The target is a bacterial protein of the FABP family, whose members typically fold into a β-barrel. The site lies where its strands meet neighbouring loops, and it offers aromatic and methionine side chains, exposed backbone groups and a few charges. The binder is a helical miniprotein of 63 residues. All structures and outcomes here come from computational prediction, and none has been measured in an experiment.

Target sequence: MATALPTVLASLIGTFAGAGAGEFPTVDPFRYREEVSFVSNGSPVLAYRQRTWDPDSGRPMHAEDGFLRLAGDTRVELLLAHSFGLTEVQEGDLEVEGAPGGVLRLRLASTAIGVAGSAKPVDAVRRELTLDGDALLSELWMSYDGVQSQHLVSELHRVG

Starting binder sequence: MRQMTLADVQELMKRLIKEVKEEHPELSDNEVKKQAVREAKKFLDENGNDDGQYNLYQLLIGL

The predicted pose of the binder on its target:
């Protein structure tokens, strides 16, 4: 019993796959295929990995890597690096509705953002993850120049 | 044509935005950028520039 993941996070363990769509004011609406995984790495945190691909060509698009941590009974932290040159600390709340097999919701917002020299600044990132059984809904909102302008919605299902 | 780096695609986008704005002065800044993205995607596709397409996607966040 060397390391124990908090029980409330254990339902996230696995791989989820599906599709998503993005809405940006500066591009036509677009679709993508997505995979998300949460893996226990032998410590009380989950390793987080996200990848997307163009559904037609299979060309890689966005990627995220990081760690999800429980910072208090209902507080969560997500530490991330993004393929487009952004790093961030996201913090927020975890809620569980119902018992047993209830709906898990994570509501996170950026509290620190690092930007590579070749990338353009993003003001804020907010995300919500909703796990209901084998269904994972992932939403992300991004603000640029003080205006929330970018929204991504992914509908995923557990595949492993 | 060589595969385009991130810097190459940034320069392509600057050029296309300027050209679209000149050709279509009636468009809003967002519509100019949207049209420039369409033209960049077409150009990169026609030239088999897979790295360019990837790098274009990486820039869309801040466009």
């Amino acid at each position: 019993m060397a390391t124990a993941l908090p029980t409330v996070l254990a339902s996230l363990i696995g791989t989820f796959a599906g599709a998503g769509a993005g809405e940006f004011p500066t591009v036509d609406p677009f679709r993508y295929r997505e995979e998300v995984s949460f893996v226990s790495n032998g410590s009380p945190v989950l390793a987080y990995r996200q990848r997307t691909w163009d559904p037609d060509s299979g060309r890689p698009m966005h990627a995220e890597d990081g760690f999800l941590r429980l910072a208090g009974d209902t507080r969560v932290e997500l530490l991330l690096a993004h393929s487009f040159g952004l790093t961030e600390v996201q913090e927020g709340d975890l809620e569980v509705e119902g018992a047993p097999g209830g709906v898990l919701r994570l509501r996170l917002a950026s509290t620190a953002i690092g930007v590579a020299g070749s990338a353009k600044p993003v003001d804020a990132v907010r995300r919500e993850l909703t796990l209901d059984g084998d269904a994972l809904l992932s939403e992300l909102w991004m603000s640029y120049d003080g205006v929330q302008s970018q929204h991504l919605v992914s509908e995923l299902h557990r595949v492993g | 044509m060589r595969q385009m780096t991130l810097a190459d695609v940034q320069e392509l986008m600057k050029r296309l935005i300027k050209e679209v704005k000149e050709e279509h002065p009636e468009l809003s800044d967002n519509e100019v950028k949207k049209q420039a993205v369409r033209e960049a995607k077409k150009f990169l596709d026609e030239n088999g520039n897979d790295d360019g397409q990837y790098n274009l996607y990486q820039l869309l966040i801040g466009l």

At the start, the binder's second helix lies along the target loop from P25 to D28, and its third helix runs from target R59 and P60 to target F24, F84 and M142. Mutations always refer to the binder. Each trial is compared with the parent sequence, meaning the best design so far.

Trial 1, Q10H+N30A+I61V, is predicted to impair binding. Binder position 10 loses its hydrogen bond to the backbone of target S118, and the alanine only grazes target P25 and T26. The shorter valine still meets target F84 and M142 but no longer reaches F24. Any of these losses could contribute.

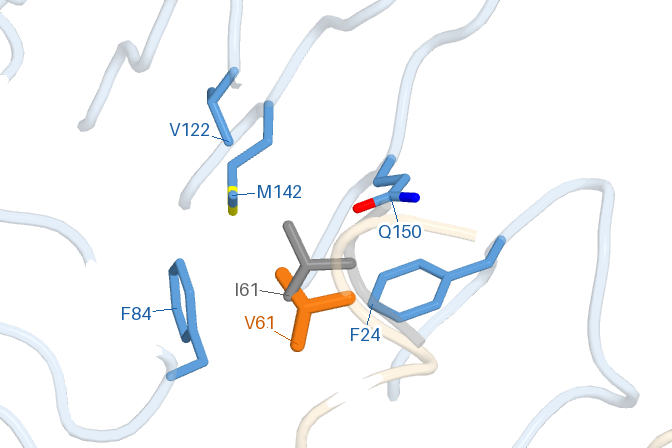
The I61V site, with the old side chain in gray, the new one in orange, and target residues including F24, F84 and M142 in blue. Only one of the repeated predictions is pictured each time, with dashes for its possible hydrogen bonds; only those that persist from model to model count as bonds in the text.

Trial 2, N30H+L60F, scores far below the parent sequence. The original asparagine rests against target P25 and the leucine against target F24 and V27. With rings at both positions, the binder cannot be placed reliably, and the effects of the two mutations cannot be separated.

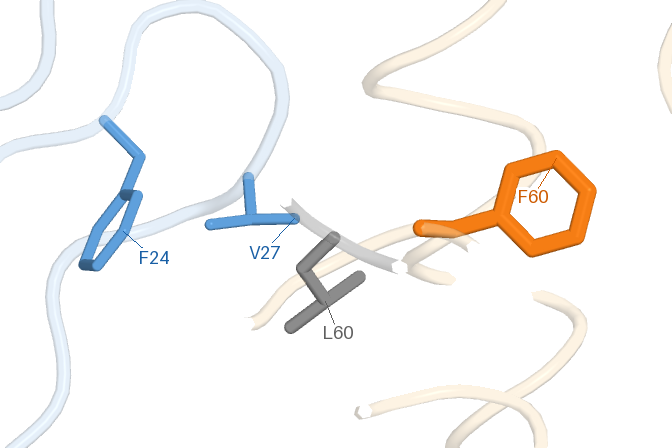
L60F beside target F24 and V27.

In trial 3, Q58L is predicted to be very harmful. The glutamine donates or accepts hydrogen bonds with target S83 and the backbone of target M61 and F84. Leucine, branched and nonpolar, can make none of these, which may be why no dependable binding arrangement emerges.

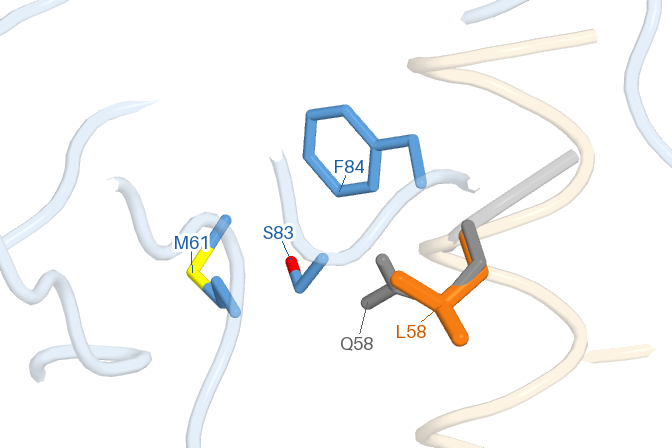
Q58L with target M61, S83 and F84.

Trial 4, L6W+K34F+Y57H, underperforms badly in silico. In the parent sequence, binder L6 is peripheral, K34 lies along target T26 to D28, and Y57 sits against target F30, M61 and H62. Both main contact helices are altered at once, and the predicted complex is too uncertain to show which mutation matters.

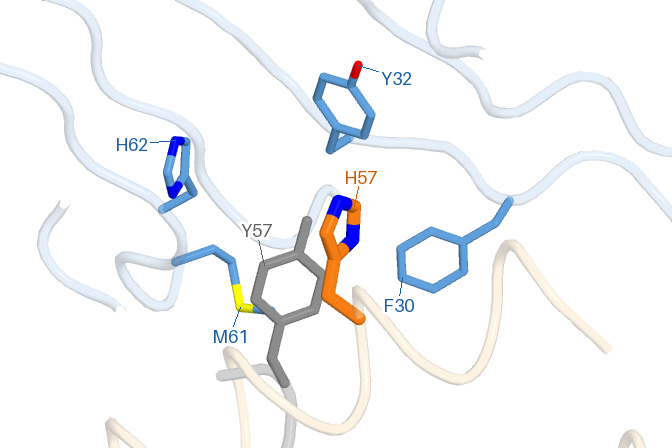
Y57H among target F30, Y32, M61 and H62.

Trial 5, Q53I+L60M, is predicted to improve binding. Isoleucine keeps the contact with target R59, perhaps suiting the hydrocarbon stem of the arginine. Methionine retains target V27 and trades F24 for F30, while binder D45 gains a salt bridge to target R59. Neither mutation can take sole credit, and both enter the parent sequence.

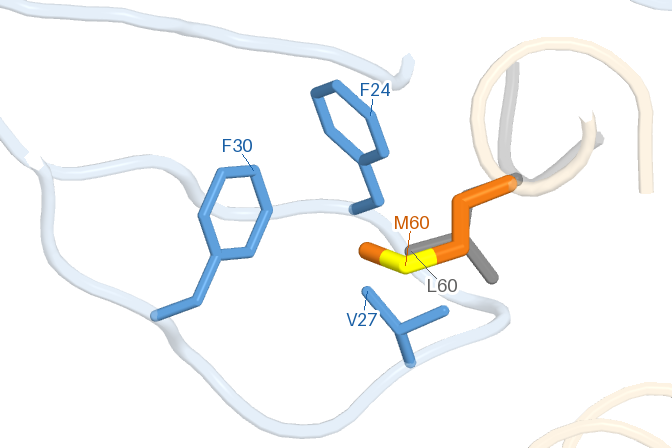
L60M near target F24, V27 and F30.

In trial 6, M60Y is superior by the score. Tyrosine keeps target V27 and F30 and recovers F24, so its broad ring seems to cover this hydrophobic patch better than either leucine or methionine. The backbone of binder Y57 also gains a hydrogen bond to target H62. Y60 is carried forward, and its predicted benefit warns against blaming the trial 2 result simply on an aromatic ring at this position.

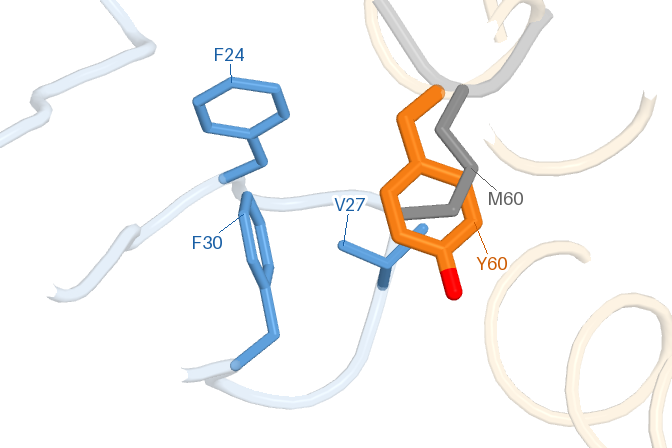
M60Y against target F24, V27 and F30.

Trial 7, Q58V+G62F, is predicted to impair binding severely. Valine still touches target F84 but gives up the hydrogen bonds to target M61 and S83. The phenylalanine also meets target F84, while the glycine's backbone bond to target Y144 disappears. Binder Y60 loses target F24 and F30, and new contacts from binder N30 and Y54 apparently cannot compensate.

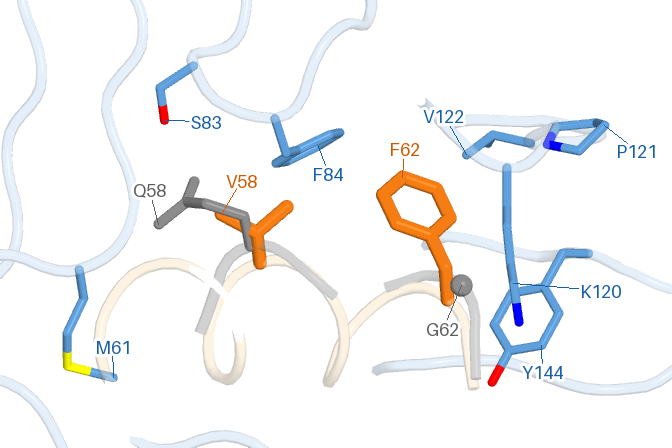
Q58V and G62F with target residues including M61, S83, F84 and Y144.

Trial 8, N30W+Y57R+Y60V, is far inferior by the score. It removes the ring of binder Y57, which in the parent sequence lies on target M61 and hydrogen-bonds to target D54, along with the ring covering target F24, V27 and F30. Losing both is a plausible cause, but the binder has no trustworthy placement, and the tryptophan may also contribute.

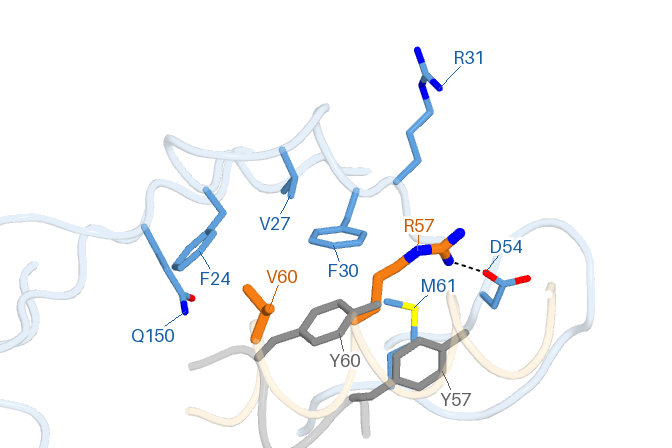
Y57R and Y60V with target residues including F24, V27, F30, D54 and M61.

Trial 9, K34T+I53Q+Y54L, scores far below the parent sequence. The binder sits differently on the target. Position 34 loses its backbone-to-backbone hydrogen bond with target T26, position 53 leaves target R59 and merely brushes P60, and position 54 no longer holds any stable contact. A side-chain change can thus accompany the loss of a backbone bond when the whole binder moves.

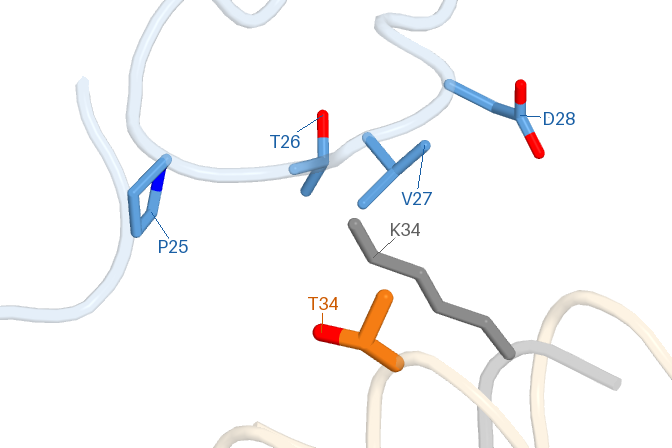
K34T beside the target loop from P25 to D28.

In trial 10, G62M is predicted to be harmful. Methionine reaches target A119 and K120, but the backbone bonds from binder position 62 to target Y144 and from binder Y57 to target H62 are lost. In this setting, the added surface seems not to repay the lost hydrogen bonds.

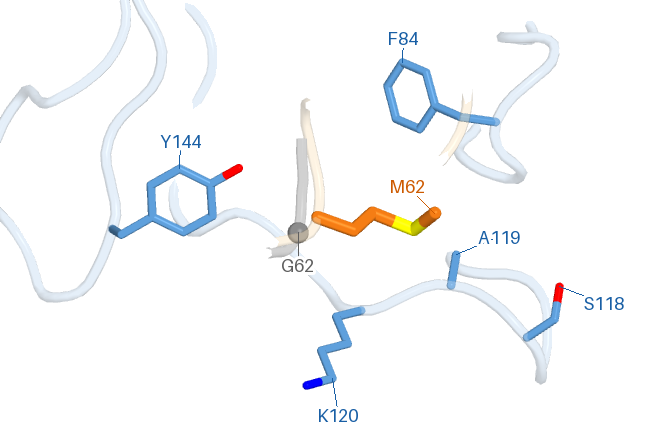
G62M near target F84, A119, K120 and Y144.

Trial 11, Q58D, underperforms in silico. Aspartate keeps contact with target F84 but not the hydrogen bonds to target M61 and S83, probably because it is shorter and its carboxylate cannot donate. The binder shifts, bringing its Y54 to those same residues while its Q10 loses target S118 and its Y60 loses target F24. Polarity alone does not appear sufficient at position 58.

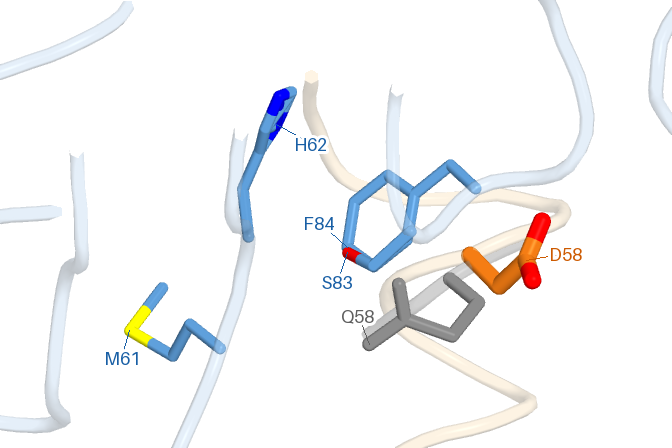
Q58D with target M61, H62, S83 and F84.

Trial 12, L6Q+Q58F+L63Q, is predicted to impair binding greatly. It replaces the hydrogen-bonding glutamine with a rigid ring and changes binder L63, which rests on target T26. No reliable complex results. The outcome agrees with the earlier sensitivity of position 58, although that mutation is not isolated here.

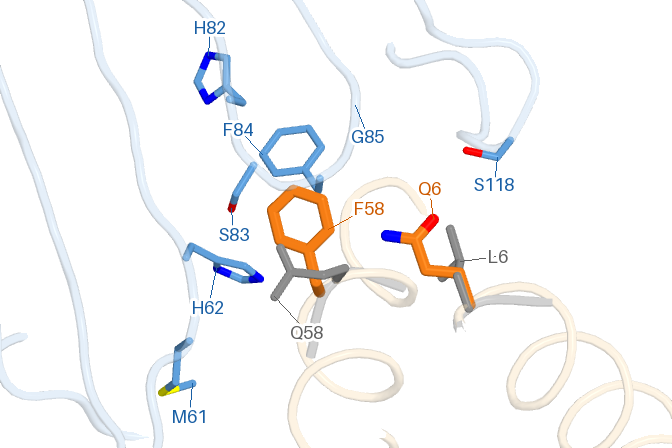
Q58F and L6Q, with the variant laid onto the earlier design's pose, near target M61, S83, F84 and S118.

In trial 13, Y54W is predicted to be harmless, scoring about level with the parent sequence. The larger ring keeps target P60 and extends to M61 and S83. Either aromatic residue seems to serve, and the extra contact brings no clear gain, so tyrosine stays.

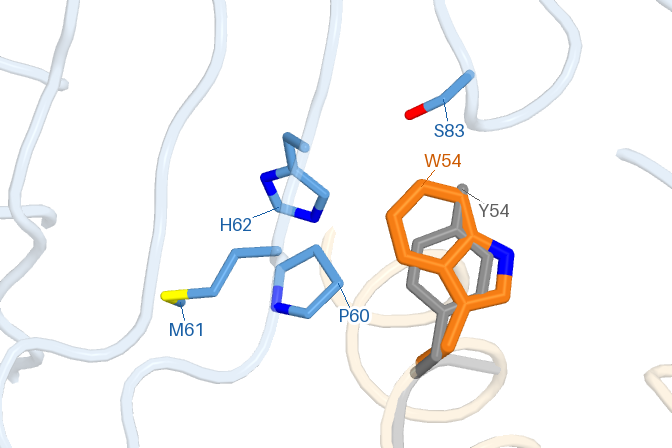
Y54W beside target P60, M61, H62 and S83.

Trial 14, D45E+Q58M, performs much like the parent sequence in silico and is not retained. Glutamate loses the salt bridge to target R59. Methionine forgoes the glutamine's hydrogen bonds but fits against target M61, H62, S83 and F84, and the backbone of binder Y60 gains a bond to target Q150. This suggests that a long, unbranched, flexible side chain at position 58 can substitute close packing for hydrogen bonding.

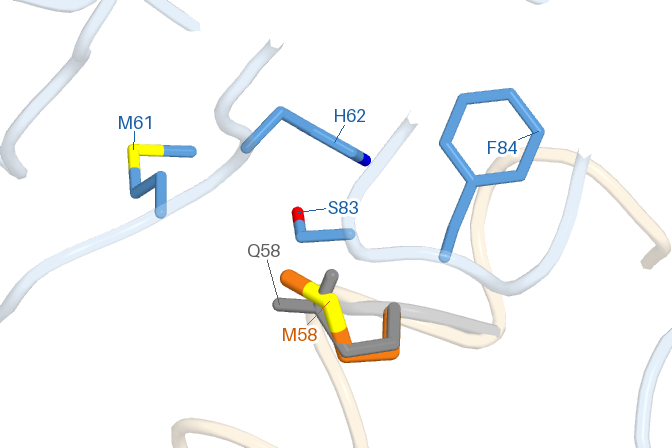
Q58M among target M61, H62, S83 and F84.

Trial 15, R2S, leaves predicted binding essentially unchanged. Neither residue makes a lasting contact with the target from this spot near the binder's N-terminus, and the arginine remains.

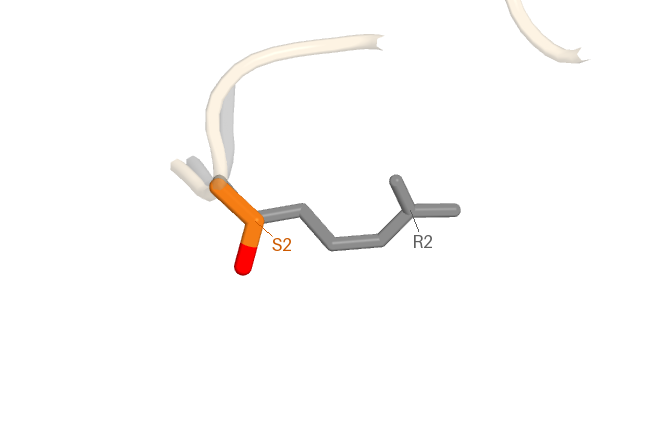
R2S, with no target residue close enough to be drawn.

Trial 16, D45Y+I61M, scores about the same as the parent sequence, which is kept. Tyrosine gives up the salt bridge and only skims target D54 and R59. Methionine retains target F24, F84 and M142, adds H62, and bonds through its backbone to target Y144 and Q150. A gain may offset a loss, or both effects may be small.

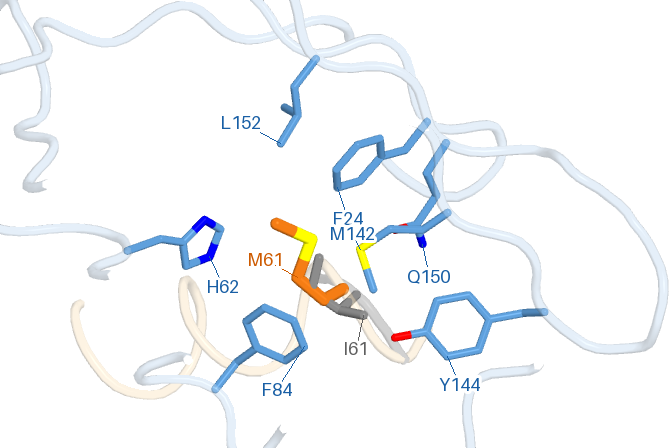
I61M with target residues including F24, H62, F84, M142, Y144 and Q150.

Trial 17, N55F+I61W+G62M, is predicted to improve binding. Tryptophan keeps target F24, F84 and M142 and also reaches H62, L140 and L152, while its backbone bonds to target Y144 and Q150. Binder M62 again meets target A119 and K120, binder Q58 regains its bond to the backbone of target F84, and binder Y57 loses its backbone bond to target H62. Position 55 has no stable target contact before or after. Since G62M alone scores below the parent sequence, fuller occupation of the hydrophobic pocket by tryptophan is the likeliest explanation, but it is not tested alone. All three mutations are retained.

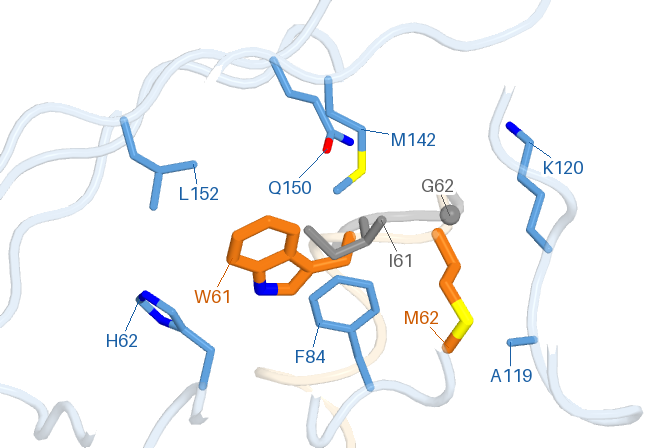
I61W and G62M with target residues including H62, F84, A119, K120, M142 and L152.

This design is the best overall. It differs from the start by Q53I+N55F+L60Y+I61W+G62M, scores far above it, and has a confidently predicted interface.

Final binder sequence: MRQMTLADVQELMKRLIKEVKEEHPELSDNEVKKQAVREAKKFLDENGNDDGIYFLYQLYWML

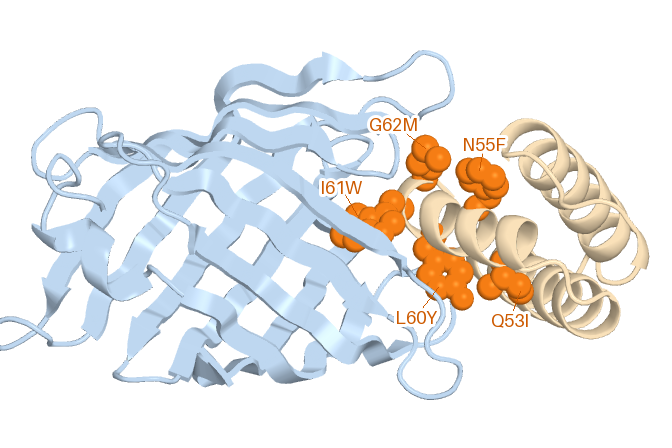
The whole final complex, with the target in pale blue, the binder in pale orange, and side chains that differ from the start as orange spheres.

The predictions favor an interface carried mainly by the binder's third helix. They favor tyrosine at position 60 across target F24, V27 and F30 and, with less direct evidence, tryptophan at 61 in the pocket lined by target F84, L140, M142 and L152. Position 58 is best left as glutamine, bonding to target S83 and the nearby backbone, with methionine a possible alternative. The favored designs also keep an aromatic residue at 54 on target P60, tyrosine at 57 on target M61, and isoleucine at 53 against target R59. Binder K34 holds the target loop at T26, and binder R38 and D50 form salt bridges with target D28 and R59 respectively, while the bridge from binder D45 appears more dispensable.

The predictions disfavor short, branched or aromatic replacements at position 58, and combinations that strip the rings from 54, 57 or 60 or shrink the side chain at 61. A larger residue at 62 is favored only in the design that also carries W61 and F55. Added contact is not enough in itself: the modelled gains come where hydrophobic side chains fill the site while most of the surrounding hydrogen bonds stay in place.